# Nanobody design against a Bacteroidota copper chaperone

Target, a copper chaperone from Bacteroidota: MDALPQKTVLIFKTNIKHHDDVSVVTPLLNQTHGIHQWNVATDDVDKVLRIETFQLQADEIINLINSAGYHCEEFLY

Starting nanobody, numbered sequentially along the chain: EVQLVESGGGLVQTGDSLRLSCAASGSTFRPLIQAWFRQAPGKQRELVARVFSDGVLDYADFAKVRFTISRDTAKQTVYLQMSSLRPEDTAVYYCAVRVGGRPYWGQGTQVTVSS

Every structure and every effect on binding described here is computed, not measured.

## CDR2 and the target's strands

Round 1 combines D54N and G100S in the nanobody. D54, in CDR2, forms a salt bridge with target R50, while G100, in CDR3, only grazes target V45. The result is a large predicted loss, and the starting design remains the incumbent, the best so far. The variant cannot be placed reliably on the target. Asparagine lacks the charge for a salt bridge, a plausible cause, but the two edits are not tested separately.

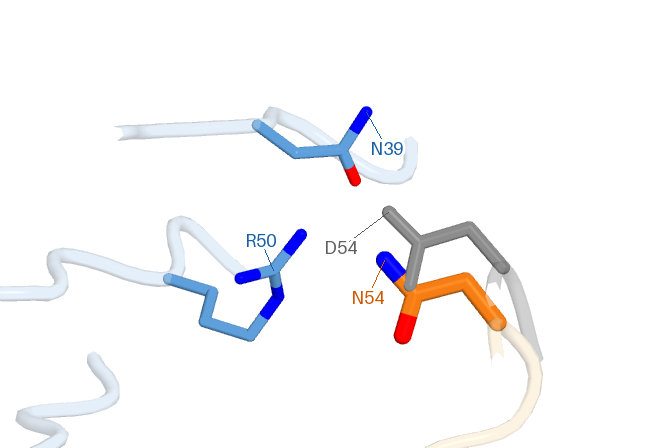
D54N near target N39 and R50, with the old side chain gray, the new one orange and the target's residues blue. Only one of the repeated predictions is pictured each time, with dashes for its possible hydrogen bonds; the text counts only contacts that most of the models share.

Round 2 makes Y59N, at a CDR2 position with no lasting target contact. Predicted binding is essentially unchanged, and the incumbent stays. The asparagine makes no steady contact either, which probably explains why the aromatic ring is dispensable.

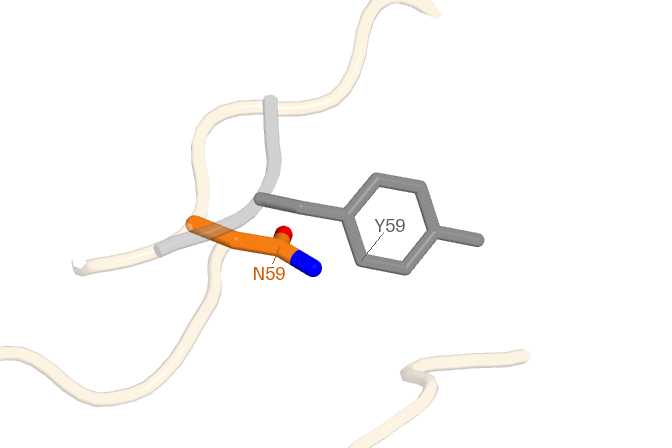
Y59N, with no target residue close enough to be drawn.

Round 3 pairs R50S with D58E in CDR2. The nanobody's own R50 hydrogen-bonds to the backbone of target V9 and L76, and D58 rests against V9. Predicted affinity is much lower, so both edits are dropped. No dependable pose emerges. Serine is probably too short to reach those backbone groups, and glutamate moves its charge farther out, so either could contribute.

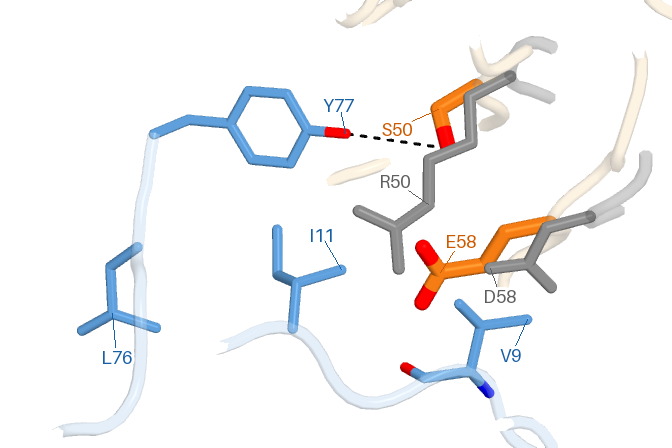
R50S and D58E with target V9, I11, L76 and Y77.

Round 4 tries R50S alone, replacing the same hydrogen-bonding arginine. The edit is predicted to diminish binding and is discarded. The serine merely brushes target Y77, and the backbone hydrogen bonds are gone, suggesting that the position needs a long donor. The milder loss here implies that D58E adds harm of its own alongside R50S.

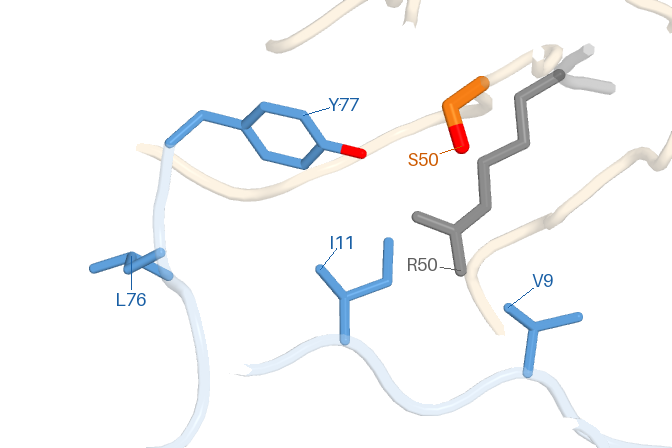
R50S with target V9, I11, L76 and Y77.

Round 5 introduces D54Y and D58M, replacing the aspartates that pair with target R50 and lie against target V9. Predicted binding is sharply reduced, and the incumbent stands. The modelled complex is too uncertain to give contacts. Both edits trade a small acid for a larger neutral group, and their effects cannot be separated.

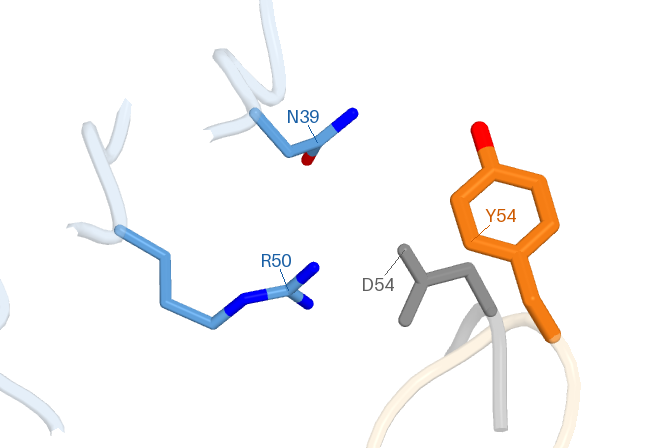
D54Y laid onto the earlier design's pose, near target N39 and R50.

## CDR3 and the target's C-terminus

Round 6 makes P103D in CDR3, where the proline packs against Y77, the target's last residue. This brings a large predicted gain, and the variant becomes the incumbent. The aspartate still lies against Y77, and nanobody R50 gains a hydrogen bond to that residue's backbone. Replacing the rigid proline with a small polar residue may let the target's tail settle more favorably.

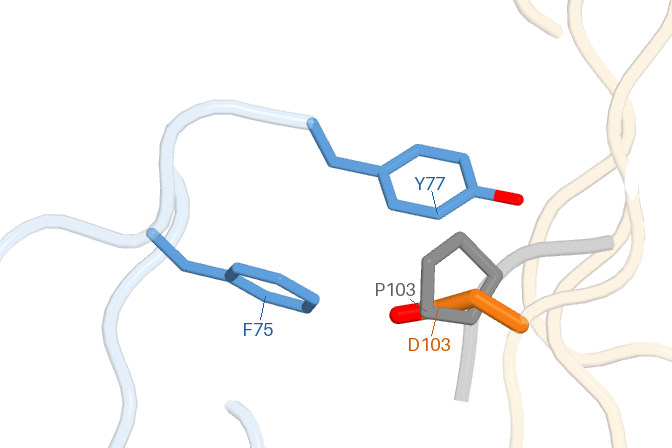
P103D beside target F75 and Y77.

## The CDR2 face around target V9 and R50

Round 7 tests D58V at the aspartate that touches target V9. It is predicted to be very damaging and is not kept. No trustworthy pose results. Valine might seem a natural partner for another valine, so the contact does not explain the loss. Every variant that replaces D58 fares badly, hinting that both its length and its charge matter.

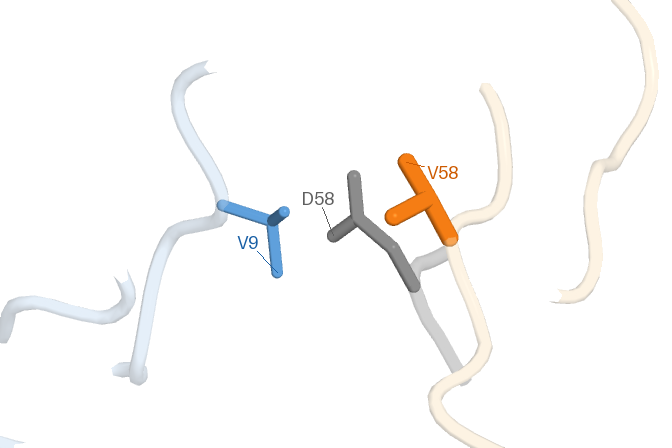
D58V beside target V9.

In round 8 the edit is F52V. This CDR2 phenylalanine lies across target V9, I11 and R50. Predicted affinity falls steeply, leaving the incumbent in place. The model no longer settles on a clear binding mode. Valine is hydrophobic too, but probably too small to cover the surface spanned by the ring.

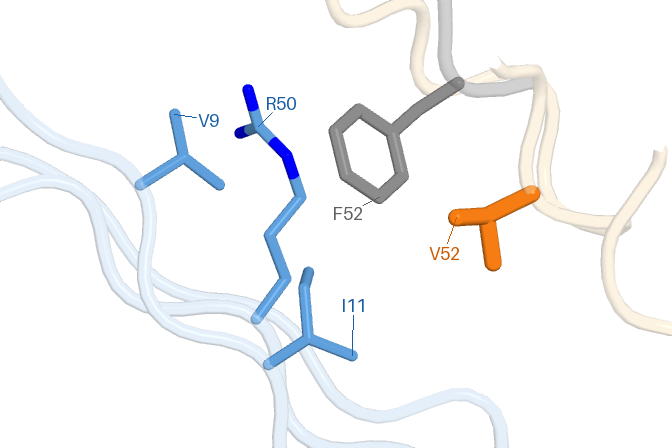
F52V with target V9, I11 and R50.

Round 9 makes D54H, changing only the salt-bridge partner of target R50. A large predicted loss follows, and the edit is rejected. The nanobody's placement becomes uncertain. Histidine, like the asparagine and tyrosine tried earlier, carries no negative charge, and this single edit is the clearest sign that the arginine needs an acidic partner.

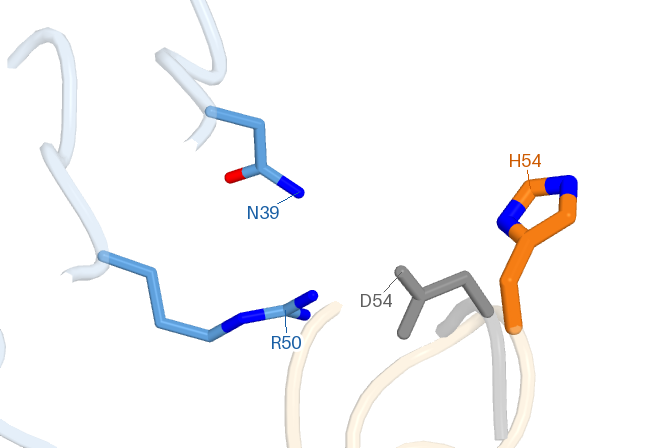
D54H laid onto the earlier design's pose, near target N39 and R50.

## CDR3 and the acidic loop

Round 10 tries R98N in CDR3. In the incumbent, R98 forms salt bridges with target D44 and D46, packs against F75 and Y77, and makes a backbone hydrogen bond with Y77. Predicted binding is greatly reduced, so the arginine stays. The variant has no well-defined pose. Short, neutral asparagine presumably can neither pair with the acids nor offer as much surface to the rings.

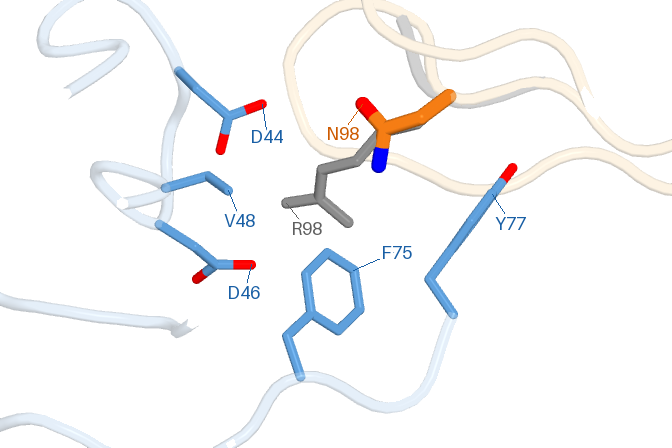
R98N laid onto the earlier design's pose, with target D44, D46, V48, F75 and Y77.

Round 11 makes G101F, at a CDR3 glycine that lightly touches target D44 and V45. The edit is predicted to diminish binding severely and is dropped. No reliable complex is obtained. A bulky ring may crowd the acidic loop, or CDR3 may need a backbone shape that glycine adopts most easily.

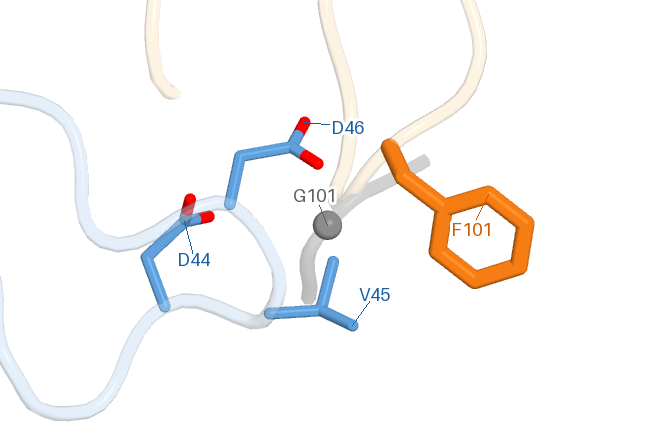
G101F beside target D44, V45 and D46.

Round 12 combines V99L and G100R in CDR3. V99 has no steady contact, and G100 only skims target V45. Predicted affinity is higher, and the pair joins the incumbent. L99 still has no steady contact, R100 lightly touches target D43, D44 and V45, and the backbone of G101 gains a hydrogen bond to D44. Extra positive charge may draw CDR3 toward the acidic loop, though this round alone cannot credit either edit.

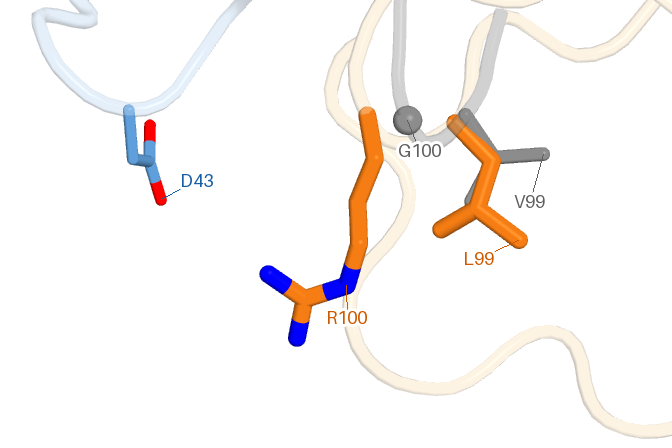
G100R and V99L, with target D43.

Round 13 applies L99V, restoring the original residue at this non-contacting position while retaining R100. The reversal is predicted to be tolerated, with no real change, and the incumbent keeps L99. Valine makes no lasting contact either. This points to G100R as the source of the previous round's predicted gain.

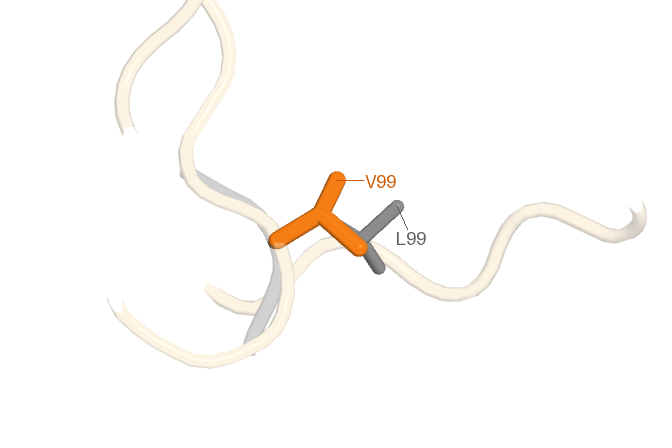
L99V, with no target residue near enough to be drawn.

Round 14 joins F52Q with R98M. F52 covers target V9, I11 and R50, while R98 engages D44, D46, F75 and Y77. Together the edits are predicted to be highly damaging, and neither is kept. The pose is left in doubt. Glutamine gives up the aromatic surface, and methionine retains length without charge. Both changes fit the earlier losses at these positions, but their shares are unknown.

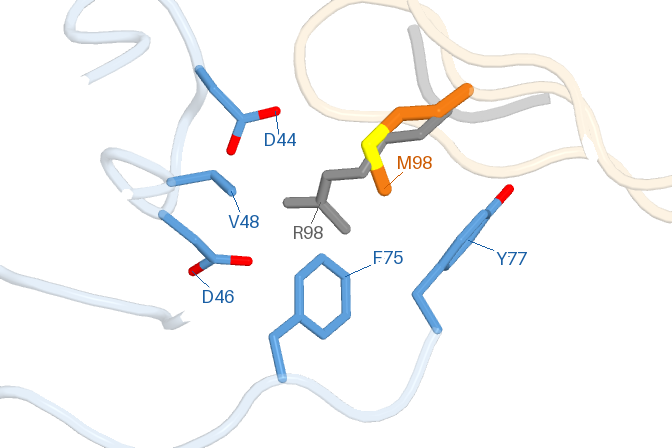
R98M laid onto the earlier design's pose, with target D44, D46, V48, F75 and Y77.

## Around target Y77

Round 15 makes D103Y, at the aspartate lying against target Y77. Predicted affinity is far lower, and D103 is retained. The tyrosine still packs on Y77, and framework K64 gains a hydrogen bond to target Q6. However, nanobody I33 and R98 lose their packing on Y77, and R98 loses its backbone hydrogen bond there. The large ring probably displaces the target's tail from its other partners.

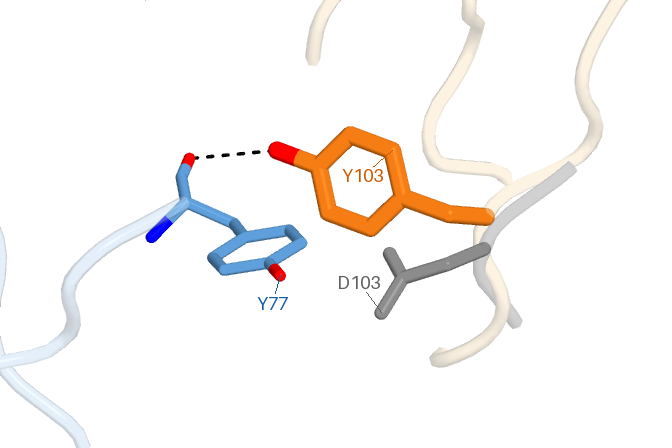
D103Y beside target Y77.

Round 16 tests I33F in CDR1, where the isoleucine packs against target Y77. The edit is predicted to boost binding and enters the incumbent. F33 keeps the contact, D103 gains a hydrogen bond to Y77, and framework W105 now packs against it. In exchange, nanobody L32 loses its packing on target A41 and D44, and nanobody R50 loses its hydrogen bond to the V9 backbone. A better aromatic enclosure for Y77 seems to outweigh these losses.

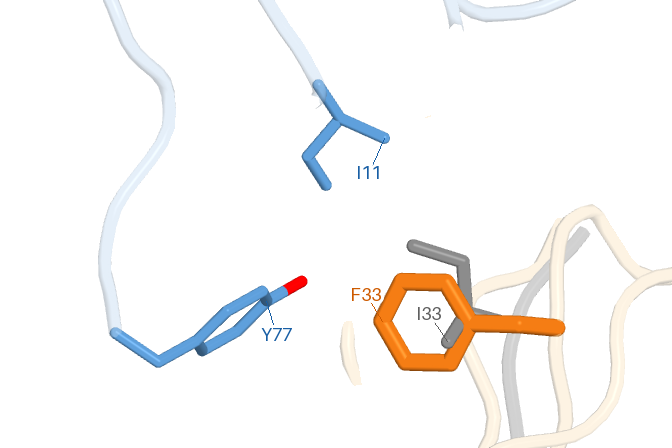
I33F with target I11 and Y77.

## What the target wants

The best design overall carries I33F, V99L, G100R and P103D. It shows a large predicted gain over the start, and its modelled interface is confident.

Final nanobody: EVQLVESGGGLVQTGDSLRLSCAASGSTFRPLFQAWFRQAPGKQRELVARVFSDGVLDYADFAKVRFTISRDTAKQTVYLQMSSLRPEDTAVYYCAVRLRGRDYWGQGTQVTVSS

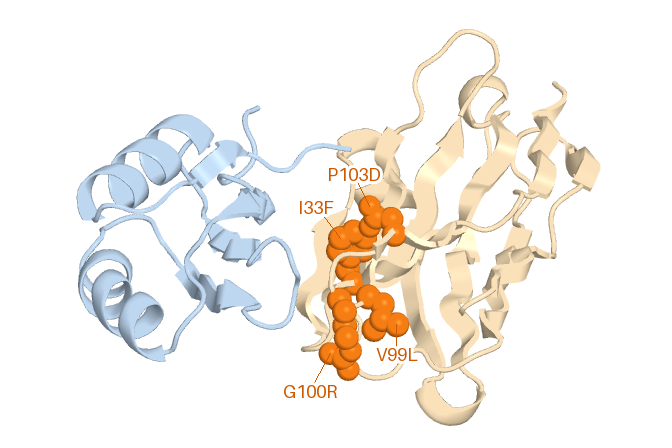
The whole final complex, with the target pale blue, the nanobody pale orange and the side chains that differ from the start as orange spheres.

On the target's strands, the predictions favor a broad aromatic side chain at nanobody position 52, covering V9, I11 and R50, and an acid at 54 to pair with that arginine. They also favor aspartate at 58 and arginine at nanobody position 50, although the latter ends up packing on target I11 and its role is less clear.

At the acidic loop, they favor positive charge: nanobody R98 bridging target D44 and D46, R100 nearby, and glycine at 101 so that the backbone can approach D44. Around target Y77, they favor the nanobody's rings F33, F37 and W105, with a small hydrogen-bonding residue such as aspartate at 103.

The changes predicted to hurt are removing the charge at nanobody position 54 or 98, shrinking 50 or 52, replacing D58, and putting a bulky ring at 101 or 103. Positions 59 and 99 make no steady contact and are predicted to tolerate the substitutions tried.